Engineer: The target is a nitroreductase family protein from Actinomycetes. Where does our 65-residue minibinder sit on it?

Target: MDHPTDASRPHAPAAQARAVALEAAVDRAVRAPSVHNTQPWTFVLGPDRVEVRADRTRQLTVIDPLGRELVQSVGAALFNLRVALAARGWAVAVNRFPRPDDPDLLAVVRAVAGAPDVSLAGYDQTIPRRRTNRRPLTGDPVPDELLRELAALAAAEGTVLVPVLRQDHRHLVARLTQQADELQNADRAYRAEIRHWTTRPAEEGDGVPASAVPRMEGRFPVDMPQRDFDTRGEGRLPEDPGDSAERTLALLATRTDSPLDWLRCGEALQHVLLELTRRGWVASPVTQAIEVPLTRTQLRAALTWDAHPQVLLRIGHADDLAAAPRRSRADVVRNSTRLPEPRRTRAVPTPTSWPPGRRDPRPAPRPVSDGRGGTTWL

Starting binder: MFLLFPVDDTFDENGELSDDSKKVFQEIYDFLKDIYERYAGNGSLTPDEIFRIIEYLLFLKRMIQ

Co-folded model of the target and the binder:
């Protein structure tokens, strides 16, 4: 039995306002950055919520075999949802990884009655202005006060922002990035994956356009400011901070290295990028040294100790940045008057899975490699 | 003080991983694969350690090929 008409009537306008807000929030979510502009997300709209899902068919299986960057990309979209709902007067409830047996459902976002987060709401108009930087960064170093504010924003999203201030640490980052670039470009599978995402047909609305500057070959921006390595194997890096205007480096890191940490770090990343955008700054991600396990281990030992490196950013100024293409709404958004079957996920290794391989030989007698009962380097 | 690549000729003149580097990577791969097969399924390794080993195995396998 329905309640009296008066009670039902006030709820019907609120339900319509919620539905409109959720539609607009998804339009904001799809503007998030993603690794190589892969846009590895699907949004399932319901009457009071949005399911935020990983699209593993878009995972970079060579560059990102565990889906760490995929989940971070989806985290950036999740943050945009939170911003957009707050801006439209809703409190936001987020349940991350709500179903362990459905690991590709990364979050459920509900628009609920209550006080909206006013500070988040302030980013709504900034979302369309955020751009991928493909030009050399210029300008002064980021002021210490802004770095402290960015660190507080990242901490609110469960992520530590570590400024890279010392000269020797900056040199290390440059060397490890060059080494990572050399290792990745020596890998034929890496080169094939990069080629795939740099030669996408324009109608797909994804990847890096084929018109990208040739000096960026071997590196892909994901709707974020990119590194300006311009040739395979040369590894030209920015000069030391004393000689160059684009010298502020910051590292996002997490205490553990789990899918939840990756998702939260993606939220932190987008929060930081939107604050920078609002203040007239841009950032270029430096991803290769974190994508290659050998160099990531070195970064961790030198910069974060017991925390895990997730995203490294160069921060500066740049003008006249172009918008990246996006997939059509029909490709990434579905309405859920009836929830679809969960997608199968077979691309992500799990703690109990073995990497794909032909035959696994059983260990022969243990090789003697370093004389102290273990192999070298790890 | 440890170098990332203890083998001086990491890459050949074509930019491919050298044969000597492949041998070193193969030894590391075989060791980590053995550790994974023996310990990943019985609770002896933390989830972080398992993820790191998997990352290394996937990377090294591609570099050796």
């Amino acid at each position: 039995m329905d309640h009296p008409t008066d009670a039902s009537r006030p709820h019907a306008p609120a339900a319509q306002a919620r539905a409109v807000a959720l539609e607009a929030a998804v339009d904001r979510a799809v503007r998030a950055p993603s690794v190589h502009n892969t846009q590895p997300w699907t949004f399932v709209l319901g009457p009071d919520r949005v399911e935020v899902r990983a699209d593993r068919t878009r995972q970079l299986t060579v560059i990102d075999p565990l889906g760490r960057e995929l989940v971070q990309s989806v985290g950036a979209a999740l943050f945009n949802l939170r911003v957009a709902l707050a801006a439209r007067g809703w409190a936001v409830a987020v349940n991350r990884f709500p179903r362990p047996d459905d690991p590709d459902l990364l979050a459920v976002v509900r628009a609920v009655a209550g006080a909206p987060d006013v500070s988040l709401a302030g980013y709504d108009q900034t979302i369309p202005r955020r751009r991928t930087n493909r030009r050399p960064l210029t300008g002064d170093p980021v002021p210490d006060e802004l770095l402290r504010e960015l660190a507080a924003l990242a901490a609110a999203e469960g992520t530590v922002l570590v400024p890279v201030l010392r000269q020797d640490h900056r040199h290390l980052v440059a060397r490890l990035t060059q080494q990572a670039d050399e290792l990745q470009n020596a890998d034929r599978a890496y080169r094939a994956e990069i080629r795939h995402w740099t030669t996408r047909p324009a109608e797909e609305g994804d990847g890096v356009p084929a018109s990208a500057v040739p000096r960026m070959e071997g590196r892909f921006p994901v709707d974020m400011p990119q590194r300006d390595f311009d040739t395979r194997g040369e590894g030209r890096l920015p000069e030391d901070p004393g000689d160059s205007a684009e010298r502020t480096l910051a590292l996002l890191a997490t205490r553990t290295d789990s899918p939840l940490d990756w998702l939260r770090c993606g939220e932190a990343l987008q929060h930081v990028l939107l604050e920078l955008t609002r203040r007239g700054w841009v950032a270029s991600p430096v991803t290769q040294a974190i994508e290659v396990p050998l160099t990531r281990t070195q970064l961790r030992a030198a910069l974060t100790w017991d925390a895990h490196p997730q995203v490294l950013l160069r921060i500066g100024h740049a003008d006249d940045l172009a918008a990246a293409p996006r997939r059509s709404r029909a490709d990434v958004v579905r309405n859920s008057t009836r929830l679809p079957e969960p997608r199968r996920t077979r691309a992500v290794p799990t703690p109990t899975s073995w990497p794909p391989g032909r035959r696994d030989p059983r260990p022969a007698p243990r090789p003697v490699s370093d004389g102290r009962g273990g192999t070298t380097w790890l | 003080m440890f170098l990332l690549f203890p083998v001086d000729d990491t890459f050949d003149e074509n930019g491919e991983l050298s044969d000597d580097s492949k041998k070193v990577f193969q030894e590391i791969y075989d060791f980590l694969k053995d550790i994974y097969e023996r310990y990943a399924g019985n609770g002896s390794l933390t989830p972080d350690e398992i993820f790191r080993i998997i990352e290394y195995l996937l990377f090294l396998k591609r570099m050796i090929q």

Analyst: Mainly through its second helix, it covers a hydrophobic patch around target Leu183, Pro293 and Leu294, bordered by charged residues. The structures and binding effects described here are all computed predictions, not laboratory measurements.

Engineer: What does Y56E do in the first round?

Analyst: Binder Tyr56, in helix 2, rests against target Pro293 and Leu294 and hydrogen-bonds to Thr297 and the Pro293 backbone. The mutation is computed to be highly unfavorable, leaving no reliable binding pose. Glutamate probably puts a charge where the ring covered nonpolar surface.

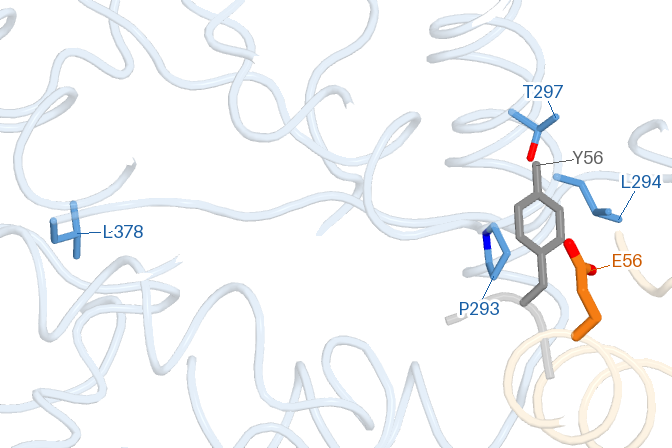
Y56E beside target Pro293, Leu294 and Thr297, with the old side chain gray, the new one orange and target residues blue. These views use one predicted model apiece and draw its polar contacts as dashes; the text goes by what most predictions agree on, which may be fewer bonds.

Engineer: And F2M?

Analyst: Binder Phe2, in a loop, only grazes target Gln298. The modelled interaction is essentially unchanged, so the starting design stays. The pose shifts, but methionine makes the same glancing contact, which may explain the tie.

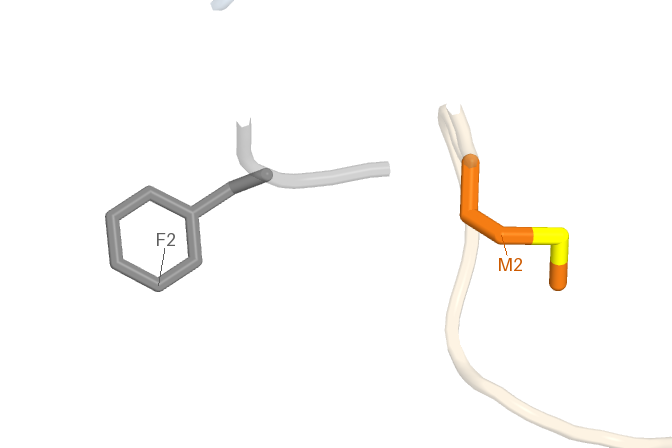
F2M, with the old binder overlaid on the new pose.

Engineer: What about R62V?

Analyst: Binder Arg62, in helix 2, lies against target Val62 and forms a salt bridge with target Asp187. The change is predicted to destabilize the complex severely. No convincing pose remains, plausibly because valine has neither the reach nor the charge for that bridge.

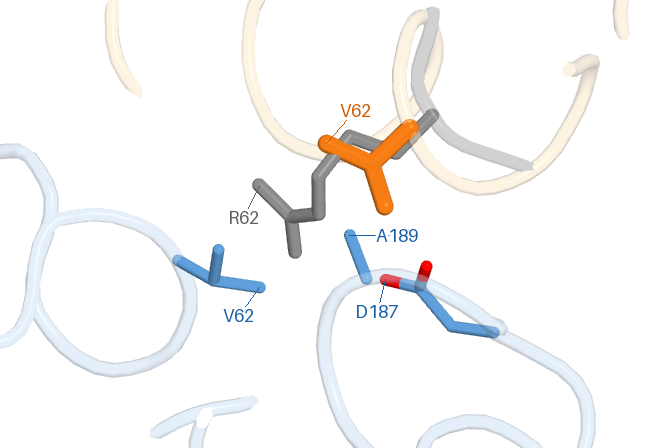
R62V placed on the earlier pose, near target Val62, Asp187 and Ala189.

Engineer: How does D9F fare?

Analyst: Binder Asp9 is a loop residue with no lasting target contact. The modelled interaction gets stronger, making this the best design so far. Phe9 settles against target Gln179 and Leu183, probably extending the hydrophobic interface. The binder also shifts, giving up some packing against target Pro351 and Trp354.

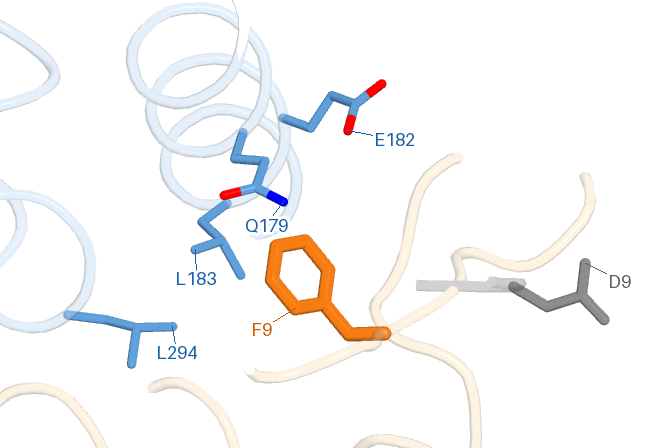
D9F near target Gln179, Glu182, Leu183 and Leu294, with the old binder overlaid on the new pose.

Engineer: With Phe9 carried forward, what does D48N do?

Analyst: In this design, binder Asp48 in helix 2 has no consistent partner. The mutation is computed to be neutral and is not kept. Asn48 brushes target Asp257 and Thr352 in a shifted pose, and the tie suggests that the negative charge is dispensable.

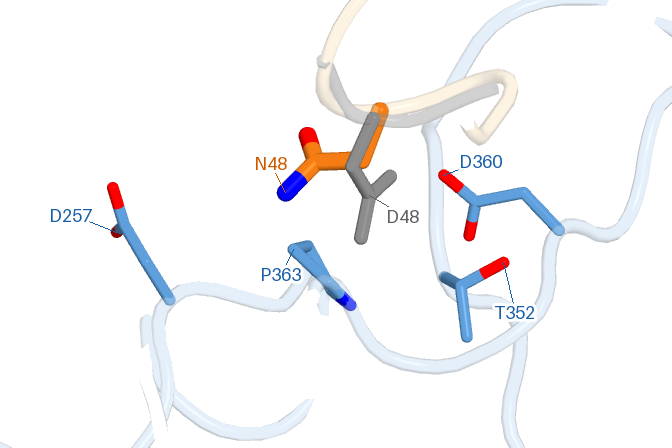
D48N near target Asp257 and Thr352, with the old binder overlaid on the new pose.

Engineer: What happens with R62E?

Analyst: Binder Arg62 still pairs with target Asp187, and here also hydrogen-bonds to the backbone of target Val62. Glutamate is expected to hurt badly, and the binder cannot be placed with confidence. It would set one acid against another, although the valine result suggests that losing arginine is damaging enough.

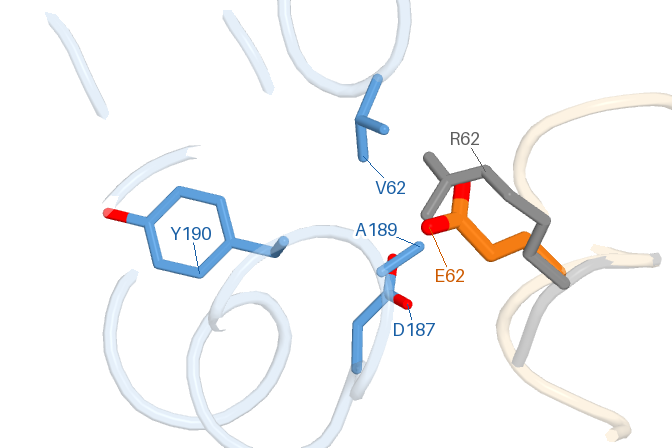
R62E placed on the earlier pose, near target Val62, Asp187 and Tyr190.

Engineer: And F9S?

Analyst: Binder Phe9 leans on target Gln179 and Leu183. With serine, the modelled interaction gets weaker, so phenylalanine stays. Ser9 finds no stable contact, and binder Phe59 loses target Leu183 as the pose moves. Like aspartate, serine seems too small and polar to cover this patch.

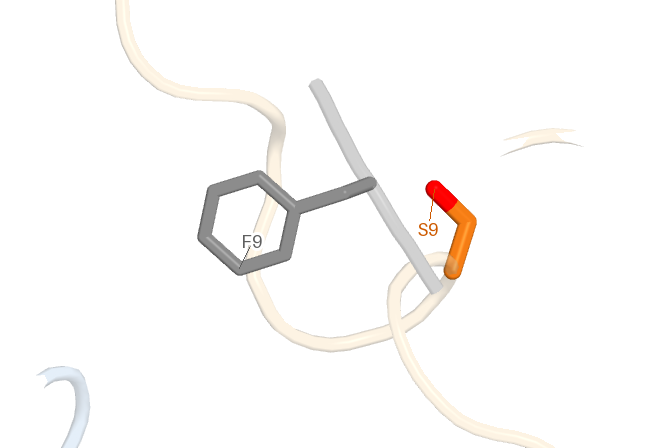
F9S, with the old binder overlaid on the new pose.

Engineer: What does the round with D48S show?

Analyst: Binder Asp48 has no persistent contact in the best design so far. Serine is computed to be strongly unfavorable, with no dependable pose. The contacts do not explain why asparagine is tolerated here and serine is not.

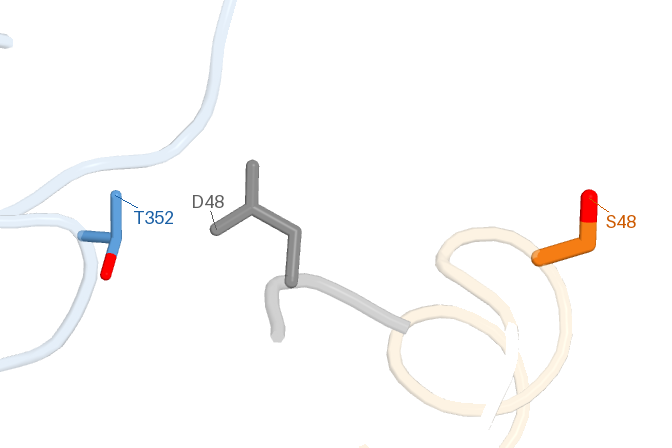
D48S placed on the earlier pose, near target Thr352.

Engineer: How about F51R?

Analyst: Binder Phe51, in helix 2, sits against target Leu66 and Trp262. The mutation is predicted to stabilize the complex greatly, and joins D9F in the best design so far. Arg51 keeps both contacts and adds a hydrogen bond to the backbone of target Asp257. Its long chain probably replaces the ring's packing while its tip supplies a donor that phenylalanine lacks. The shifted pose also brings binder Leu4 onto target Gln298 and binder Met63 onto target Asp187.

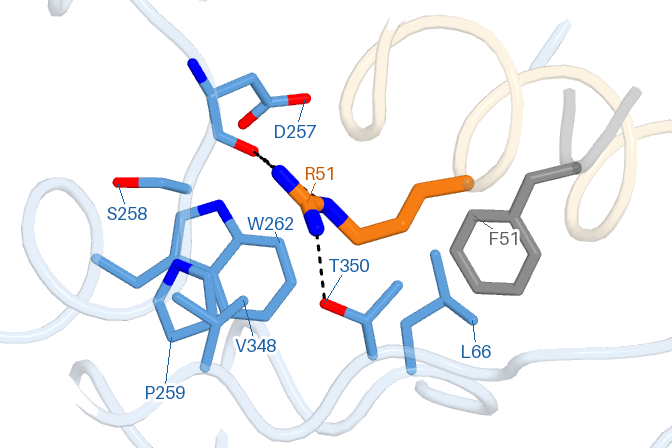
F51R among target Leu66, Asp257, Pro259 and Trp262.

Engineer: On that background, what does Y56Q do?

Analyst: Binder Tyr56 still covers target Pro293 and Leu294, with hydrogen bonds to Thr297 and the Pro293 backbone. Glutamine is expected to hurt, so it is dropped. It touches Pro293 but loses Leu294 and the hydrogen bonds. Together with Y56E, this suggests that charge is not the whole problem: the site seems to favor tyrosine's ring and hydroxyl.

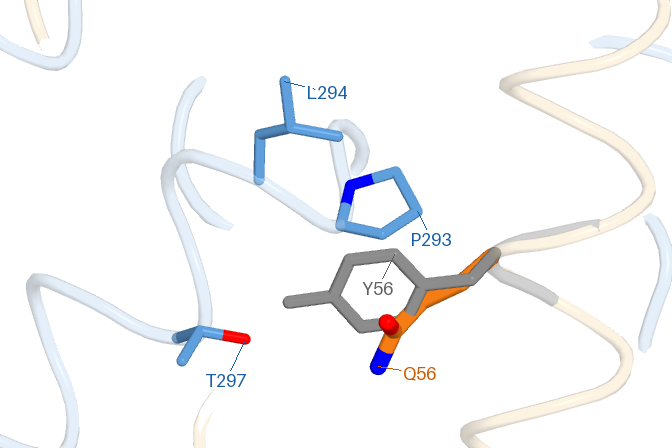
Y56Q beside target Pro293, Leu294 and Thr297.

Engineer: And Y36S?

Analyst: Binder Tyr36, in helix 1, makes no sustained target contact at this stage. The substitution is predicted to destabilize the complex. Ser36 makes none either, but the binder moves, losing the hydrogen bond from its Arg62 to target Val62 and the packing of its Met63 against target Asp187. The effect may therefore be indirect.

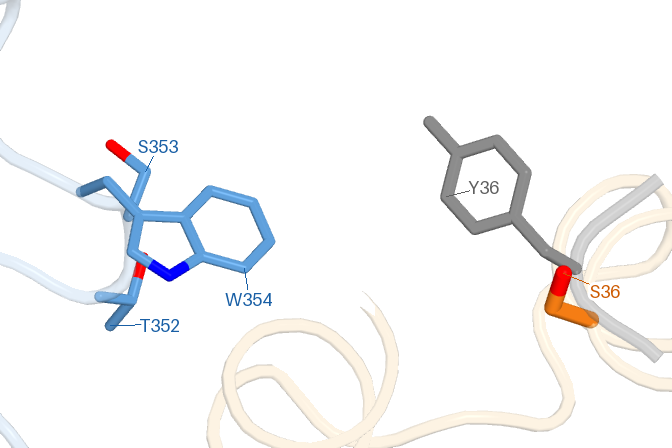
Y36S near target Thr352, Ser353 and Trp354.

Engineer: What about Y36W?

Analyst: This replaces the same unpartnered binder Tyr36. The modelled interaction gets much weaker, and no trustworthy pose emerges, so tyrosine stays. Both a smaller and a larger side chain fall short, for reasons the contacts leave unclear.

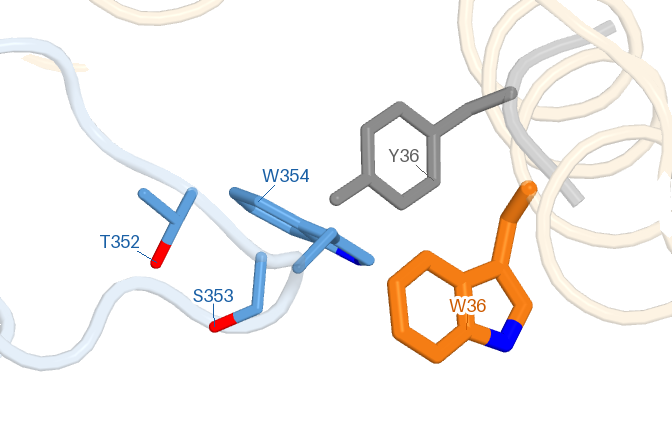
Y36W placed on the earlier pose, near target Thr352, Ser353 and Trp354.

Engineer: How does R52E fare?

Analyst: Binder Arg52, in helix 2, forms a salt bridge with target Asp257 and a hydrogen bond with His308, but lies close to the target's positive Arg296 and Arg300. Reversing the charge is computed to be favorable, and the mutation is kept. Glu52 only skims target Thr297 and Arg300, while in the adjusted pose binder Glu55 gains a salt bridge with target Arg68. Relief of repulsion, along with that bridge, likely outweighs the lost bonds.

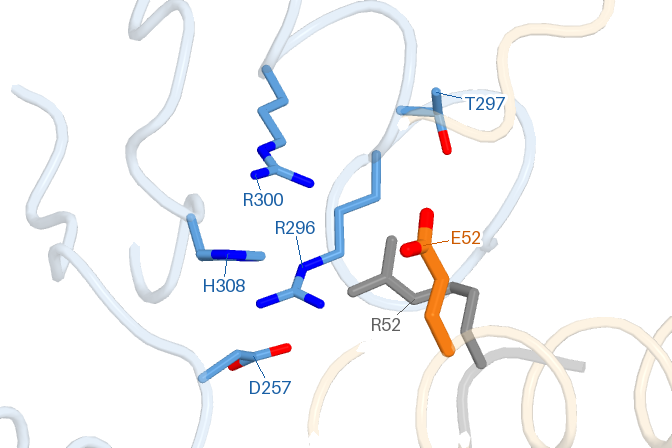
R52E among target Asp257, Arg296, Thr297, Arg300 and His308.

Engineer: Which design ranks highest overall?

Analyst: The one combining D9F, F51R and R52E. Its interface is confidently predicted, and its modelled interaction is much stronger than the starting design's.

Final binder: MFLLFPVDFTFDENGELSDDSKKVFQEIYDFLKDIYERYAGNGSLTPDEIREIIEYLLFLKRMIQ

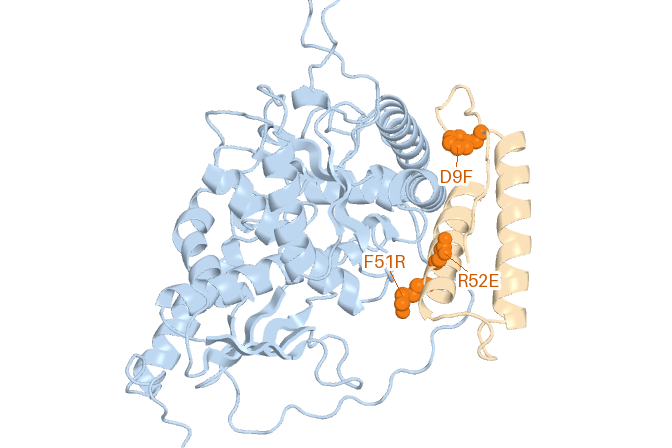
The whole final complex, with the target pale blue, the binder pale orange and the side chains from D9F, F51R and R52E as orange spheres.

Engineer: So what does this target want from a binder?

Analyst: The predictions favor aromatic cover of its hydrophobic patch: binder Phe9 against target Gln179 and Leu183, and binder Tyr56 over target Pro293 and Leu294 with its hydrogen bonds intact. Binder Phe5, Phe11, Phe25 and Phe59 also line this patch, though no mutation tests them.

Around the edge, they favor binder Arg62 for target Asp187, and binder Arg51 to pack against target Leu66 and Trp262 while reaching the Asp257 backbone. At binder position 52, near the target's arginines, they prefer glutamate to another positive charge.

They disfavor small polar residues at binder position 9, glutamate or glutamine at 56, and valine or glutamate at 62. They also favor keeping tyrosine at 36 and aspartate or asparagine at 48, so a residue without steady contacts should not be assumed free to change.